# Redesigning a minibinder for a MarR-type protein

The target is an Actinomycetes protein with a MarR-type helix-turn-helix domain. Its site is mostly helical, mixing aromatic and aliphatic side chains with several arginines.

Target sequence: MTYVPGTEGCLSFLVRHAWLSMRGVVAEVLAAHELSVAQFGSLMLLDEEPGITVAELARKVSSTRQSANEMLAGMERAGMLERQPHPTDRRAQQVFLTDAGRERLRAATPEVFAVEARLEAEFSAAERDVVRRWLSTMTQASDAHGEEIPTG

The 69-residue starting minibinder: GLTPAEREQHIRNLKELYRGKARRVARLKRKLRAAGDSEALRLEYRDSIRDIKEWMGTIRAHIEALEAQ

The predicted pose of the binder on its target:
Amino acid sequence: MTYVPGTEGCLSFLVRHAWLSMRGVVAEVLAAHELSVAQFGSLMLLDEEPGITVAELARKVSSTRQSANEMLAGMERAGMLERQPHPTDRRAQQVFLTDAGRERLRAATPEVFAVEARLEAEFSAAERDVVRRWLSTMTQASDAHGEEIPTG
Amino acid sequence: GLTPAEREQHIRNLKELYRGKARRVARLKRKLRAAGDSEALRLEYRDSIRDIKEWMGTIRAHIEALEAQ
């Protein structure tokens, strides 16, 4: 790839621009499921890591604790998740999906991935694997430096 | 660093990017008003507007830094 000067050569600018663009496309798909992008991401995280705390979830979705609590309260009212007292930290609550939350995730996931597959249609499987590894590496680097990378 | 011509072109590119983001914020504000009682849509549009405005601030800071040279 030829070097590109300026913001187009700055990977952090490109990543932010790409995120904002992809967020818009995914949000349109999720509107039919009455989910925000942040709610969908939380469903995915809770499916992968049942019982994470509200603080952990807020960090992973790059949200303030206040914003995460508001979102989770809405999801709880909609029956998608429940909270339980943390077994060893009295100030923390663990978050779990309900059966309804798992069904909402199951219904929306194929449509989100179909849109993402269309956006990537020009790229080979190997190229997409390299991009996935690169993004995972950047996420881990941010965790190692204590910085939080916005995810939506 | 940049030549004067390269700097000027970079500033123009950033200003166009900024204006594009501003138009998207305006569109999202209209969608927010039209969202009715949907908590999910309201949350999404508010979150999107916040994220875009934060990015617009970053773009503006870059423009100002380049103009100060």

Every structure here is computed, and each substitution's effect is inferred from those predictions rather than measured. Each mutant is built from, and compared with, the best design so far: the incumbent.

## D51E

Q: Binder D51, in helix 2, forms a salt bridge with target R23. Is D51E predicted to be the better binder?

A: No, predicted comparable, so it is not kept. The longer glutamate retains the bridge and reaches target W19, but binder R24 loses a hydrogen bond, perhaps cancelling the gain.

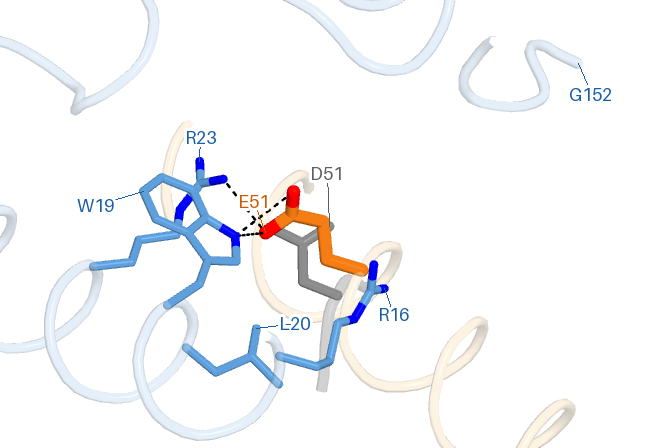
D51E is shown with the old side chain gray, the new one orange, and target residues including W19 and R23 blue. Only one of the repeated predictions is pictured each time, with dashes for its possible hydrogen bonds; a bond that most other predictions lack is treated as absent in the text.

## E44Y

Q: Binder E44, in helix 2, pairs with target R23, lies against A27, S36 and V37, and hydrogen-bonds to V37's backbone. Suppose E44Y is introduced: what happens to binding?

A: It would probably weaken sharply. No reliable binding arrangement emerges; tyrosine presumably cannot reproduce the carboxylate's polar contacts.

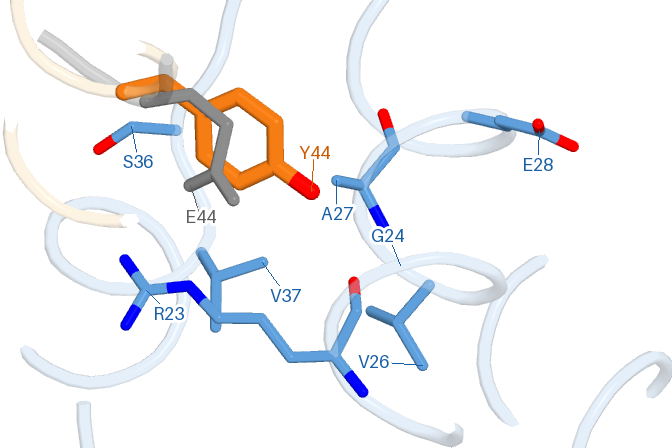
E44Y is overlaid on the earlier design's pose, near target R23, A27 and V37.

## D47Y

Q: Binder D47, one turn along, also pairs with target R23. Would D47Y hurt the binder's grip?

A: Yes, predicted binding weakens. The binder's placement becomes uncertain, plausibly because the arginine loses an acidic partner.

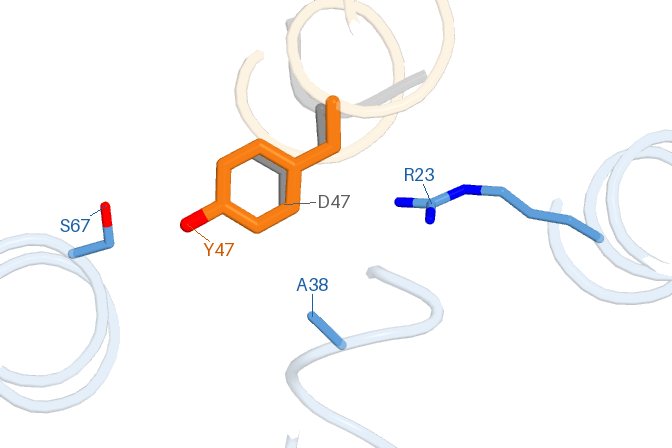
D47Y appears with target R23, A38 and S67.

## E44D

Q: E44D shortens the binder acid linking target R23 and the V37 backbone. Is this mutant predicted to bind better?

A: No, predicted worse, with no dependable docking. Charge alone seems insufficient: reaching both partners may take glutamate's extra carbon.

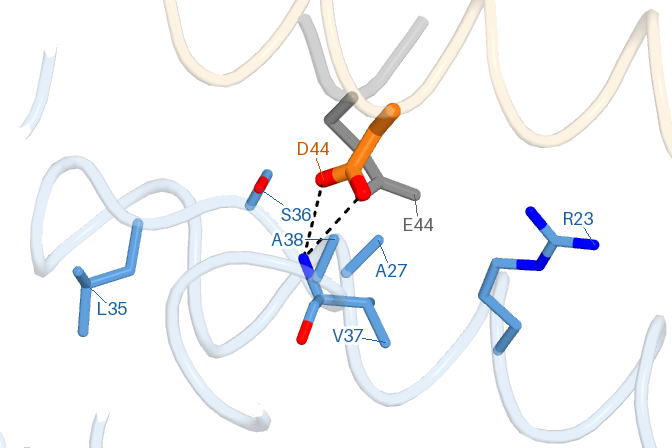
E44D appears with target R23, S36 and V37.

## L14T and D47Y

Q: Binder L14, in helix 1, grazes target T7 and F13, while binder D47 pairs with target R23. Suppose L14T and D47Y arrive together: what happens?

A: Binding would probably weaken greatly, and the modelled complex is unreliable. The drop exceeds that of D47Y alone, hinting that leucine's hydrophobic bulk helps.

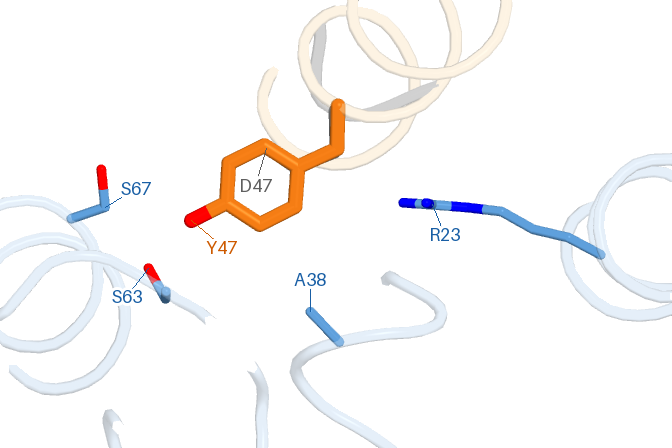
D47Y is drawn with target R23, A38, S63 and S67.

## E39I

Q: Binder E39, early in helix 2, makes a salt bridge to target R77. Would E39I loosen the binder's hold?

A: Yes, weaker binding is expected. Isoleucine cannot form that bridge, which may matter in this design, though the new geometry is uncertain.

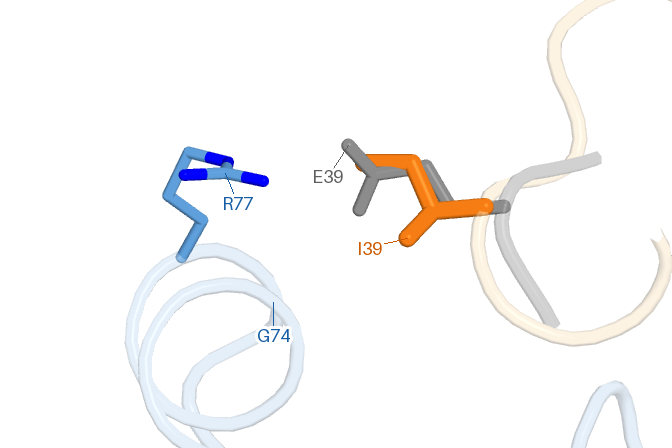
E39I appears with target G74 and R77.

## K21Y

Q: Binder K21, in helix 1, hydrogen-bonds to target H17. Is K21Y predicted to be the better binder?

A: Yes, predicted better, and it becomes the incumbent. Tyrosine still makes a hydrogen bond to target H17 and also rests against H17 and L20. The ring likely helps by burying surface without sacrificing the polar contact.

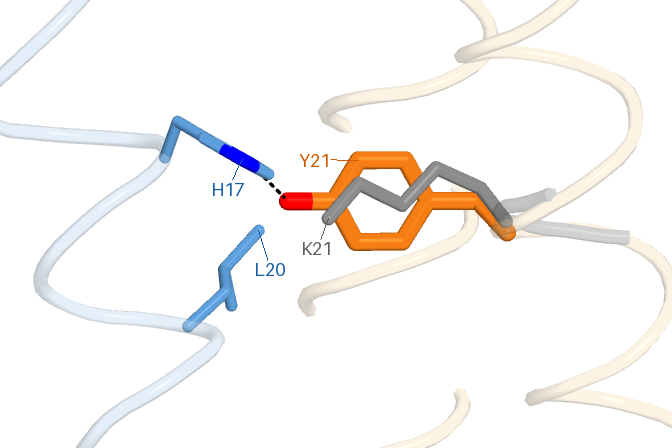
K21Y appears with target H17 and L20.

## H10T and S48D

Q: Binder H10, in helix 1, touches target E8; binder S48, in helix 2, hydrogen-bonds to target R23. Suppose H10T and S48D are introduced: what follows?

A: Binding would probably weaken. Threonine only skims target P5 and G6, and aspartate touches target R23 without the hydrogen bond. Either loss could be responsible.

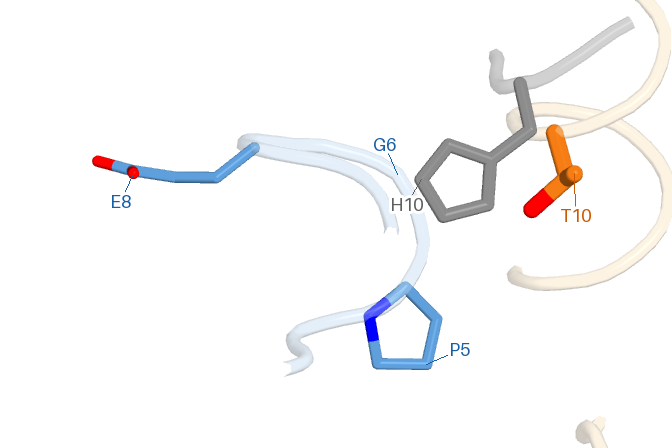
H10T appears with target P5, G6 and E8.

## L17F and E39I

Q: Binder L17, in helix 1, leans on target F13, and binder E39 pairs with target R77. Would L17F with E39I hurt the grip?

A: No, predicted binding holds steady, and the incumbent stays. Phenylalanine meets target E8 and H17, while isoleucine just brushes target G74 and R77. Either L17F or the inherited K21Y may cushion the lost bridge.

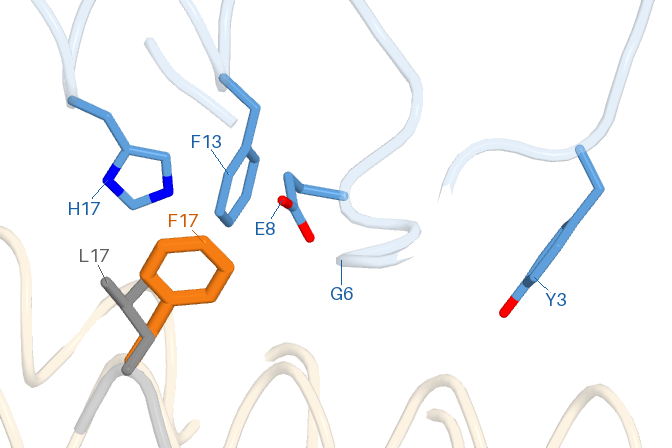
L17F is drawn with target E8, F13 and H17.

## R24F

Q: Binder R24, in helix 1, hydrogen-bonds to the backbone of target L20. Is R24F predicted to bind better?

A: No, predicted far worse. Phenylalanine hardly reaches that leucine and has no side-chain donor, suggesting that this spot favors a long, polar residue.

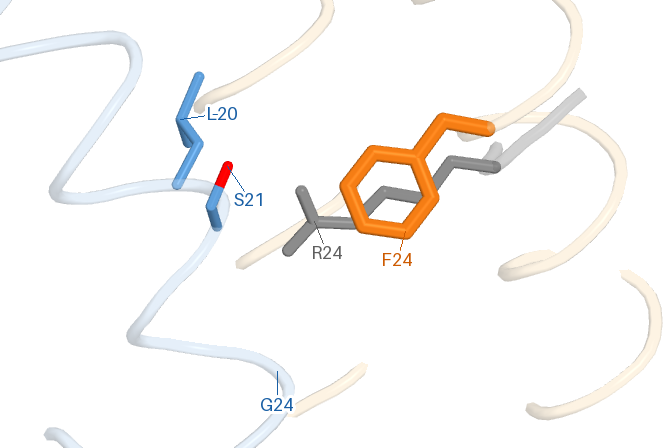
R24F appears with target L20, S21 and G24.

## E16V

Q: Binder E16, in helix 1, has no consistent contact with the target. Suppose E16V is made: what happens to binding?

A: Probably little change at all, so it is not kept. Valine makes no lasting contact either, which likely explains the indifference.

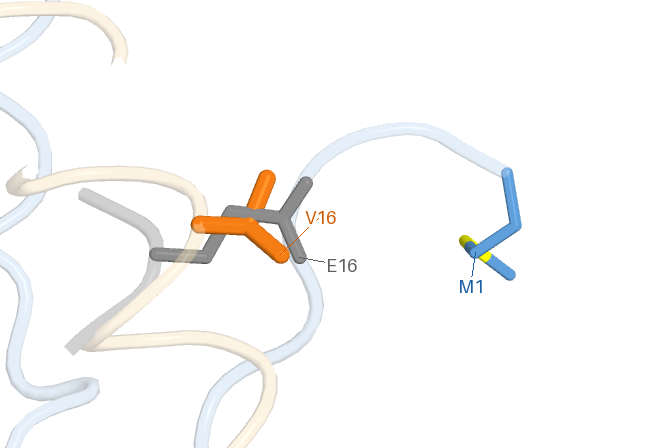
E16V is drawn with target M1.

## L17Y and E44W

Q: Binder L17 touches target F13, and binder E44 links target R23 and V37. Would L17Y with E44W hurt the grip?

A: Yes, predicted binding falls steeply, leaving no convincing arrangement. Losing glutamate is the likelier cause given the earlier mutants, though L17Y may contribute.

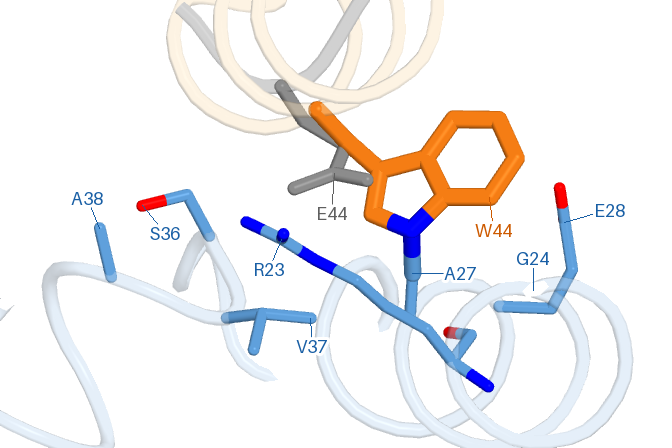
E44W appears with target R23, A27, E28 and V37.

## E44W and W55F

Q: Binder W55, in helix 2, covers target F13, R16 and L20, while binder E44 holds target R23 and V37. Is E44W with W55F predicted to bind better?

A: No, predicted far worse, and the binder cannot be placed reliably. The missing glutamate could account for this, leaving W55F's own effect unknown.

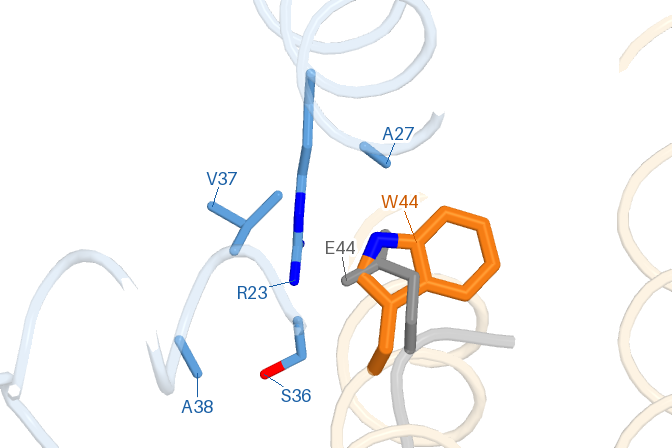
E44W is drawn with target R23, S36 and V37.

## D51E and W55F

Q: Binder D51 now has a backbone hydrogen bond with target R16 besides its R23 bridge; binder W55 covers target F13, R16 and L20. Suppose D51E and W55F are combined: what happens?

A: Binding would likely improve, and both substitutions enter the incumbent. Glutamate keeps the bridge and hydrogen-bonds to target W19 instead of R16. Phenylalanine retains tryptophan's partners and adds target H17, while binder T58 gains a hydrogen bond to target R16.

The smaller ring may let the helix settle more snugly. D51E alone made little difference, but that was before K21Y, so the credit belongs to the pair.

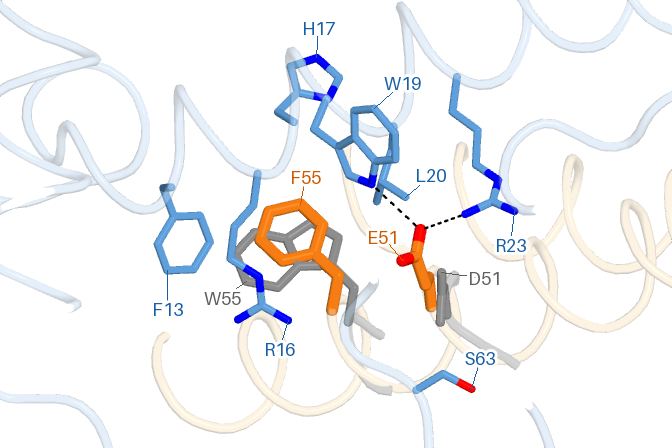
W55F and D51E appear with target F13, R16, H17, W19, L20 and R23.

## E39D

Q: E39D shortens the binder acid paired with target R77. Would it hurt the grip?

A: No, binding is expected to hold steady, and the incumbent stays. Aspartate preserves the bridge and touches target G74, so either length apparently serves here.

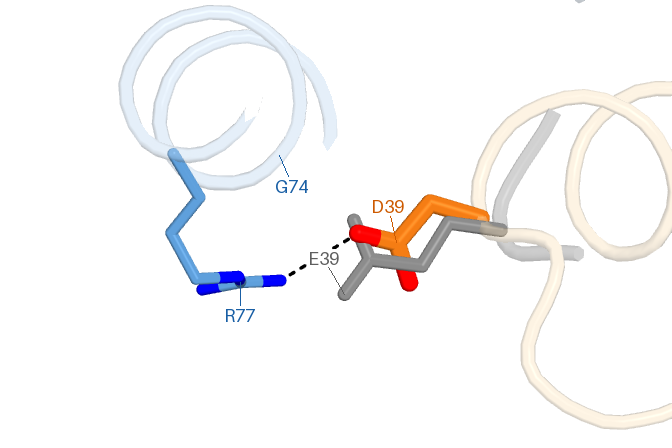
E39D appears with target G74 and R77.

## S48W and F55M

Q: Binder S48 hydrogen-bonds to target R23, and binder F55 nestles against target F13, R16, H17 and L20. Is S48W with F55M predicted to bind better?

A: No, predicted far worse. Methionine keeps the same partners, while tryptophan meets target R23 and G24 without the hydrogen bond. Binder L14, L41 and D47 lose their respective interactions with target F13, A31 and R23. Tryptophan's bulk may pry the surfaces apart, but neither substitution is tested alone.

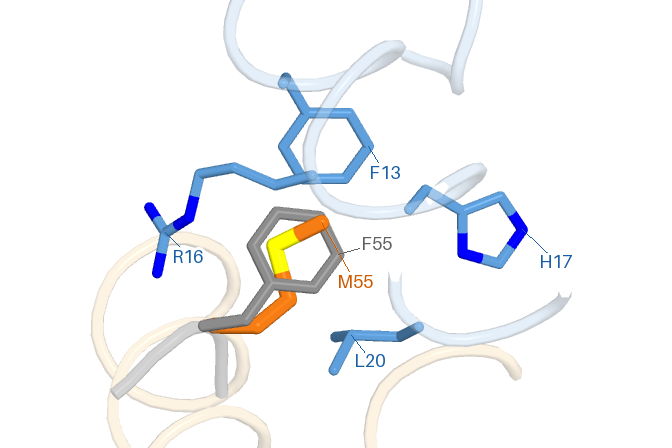
F55M appears with target F13, R16, H17 and L20.

## H62F

Q: Binder H62, late in helix 2, rests on target F13. Suppose H62F is introduced: how does binding respond?

A: Probably with little change, so histidine stays. The new ring seems to do the same job against target F13, although binder H10 loses its contacts with target P5 and G6.

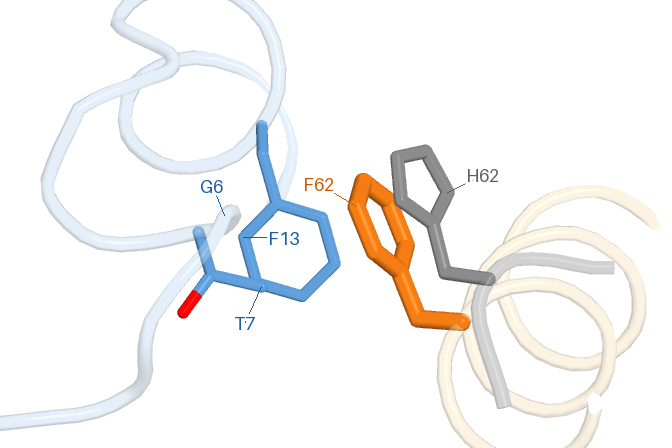
H62F is drawn with target G6, T7 and F13.

## E44L and H62V

Q: Binder E44 connects target R23 and V37, and binder H62 touches target F13. Would E44L with H62V loosen the hold?

A: Yes, predicted binding is much weaker, with no trustworthy docking. Leucine approximates glutamate's size but lacks its polar chemistry, a likely cause, though H62V may share the blame.

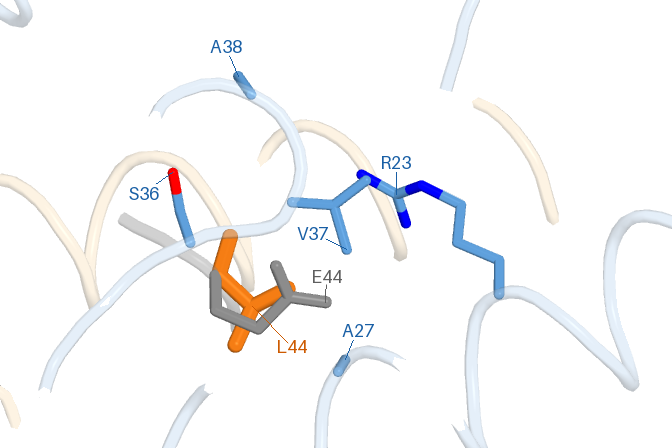
E44L appears with target R23, A27, S36 and V37.

## F55L

Q: Binder F55 sits among target F13, R16, H17 and L20. Is F55L predicted to be the better binder?

A: No, predicted worse. Leucine misses target H17, and binder L14 loses its packing against target F13. A flat ring probably fills this patch better than a smaller, branched chain.

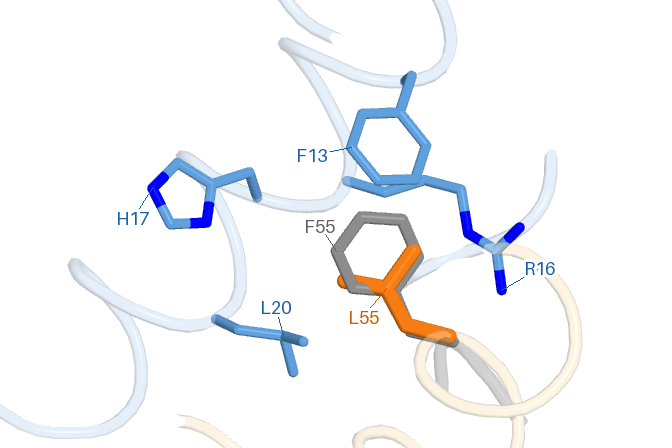
F55L appears with target F13, R16, H17 and L20.

## The final design: K21Y, D51E and W55F

The best design carries these three substitutions. It is predicted to bind far better than the start, with a confidently modelled interface.

Final sequence: GLTPAEREQHIRNLKELYRGYARRVARLKRKLRAAGDSEALRLEYRDSIREIKEFMGTIRAHIEALEAQ

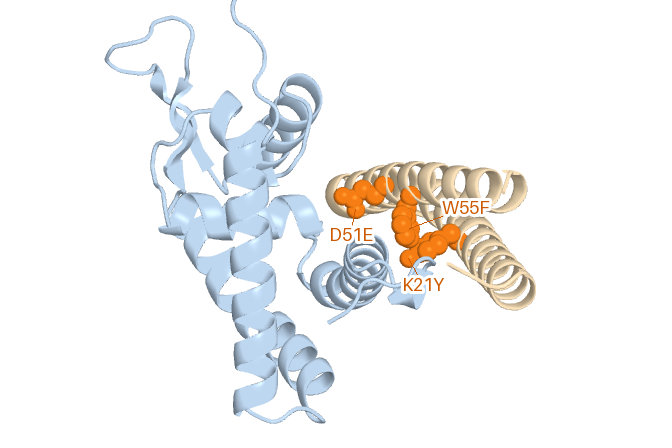
The final complex shows the target in pale blue and the binder in pale orange, with K21Y, D51E and W55F as orange spheres.

## What this target wants

The predictions favor a polar cluster around target R23: binder E44, D47, a small S48 and an acid at 51. Position 44 looks especially strict, since even aspartate falls short. Opposite target R77, either acid works at binder position 39.

Around target F13, H17 and L20, they favor aromatic rings: a hydrogen-bonding tyrosine at binder position 21, and phenylalanine at 55 together with E51. Binder position 62 accepts histidine or phenylalanine.

For predicted binding, avoid replacing binder E44, trading the polar contacts of R24 or D47 for rings, or shrinking F55 to leucine. Bulk at binder position 48 also looks risky, although it was only tried in combination.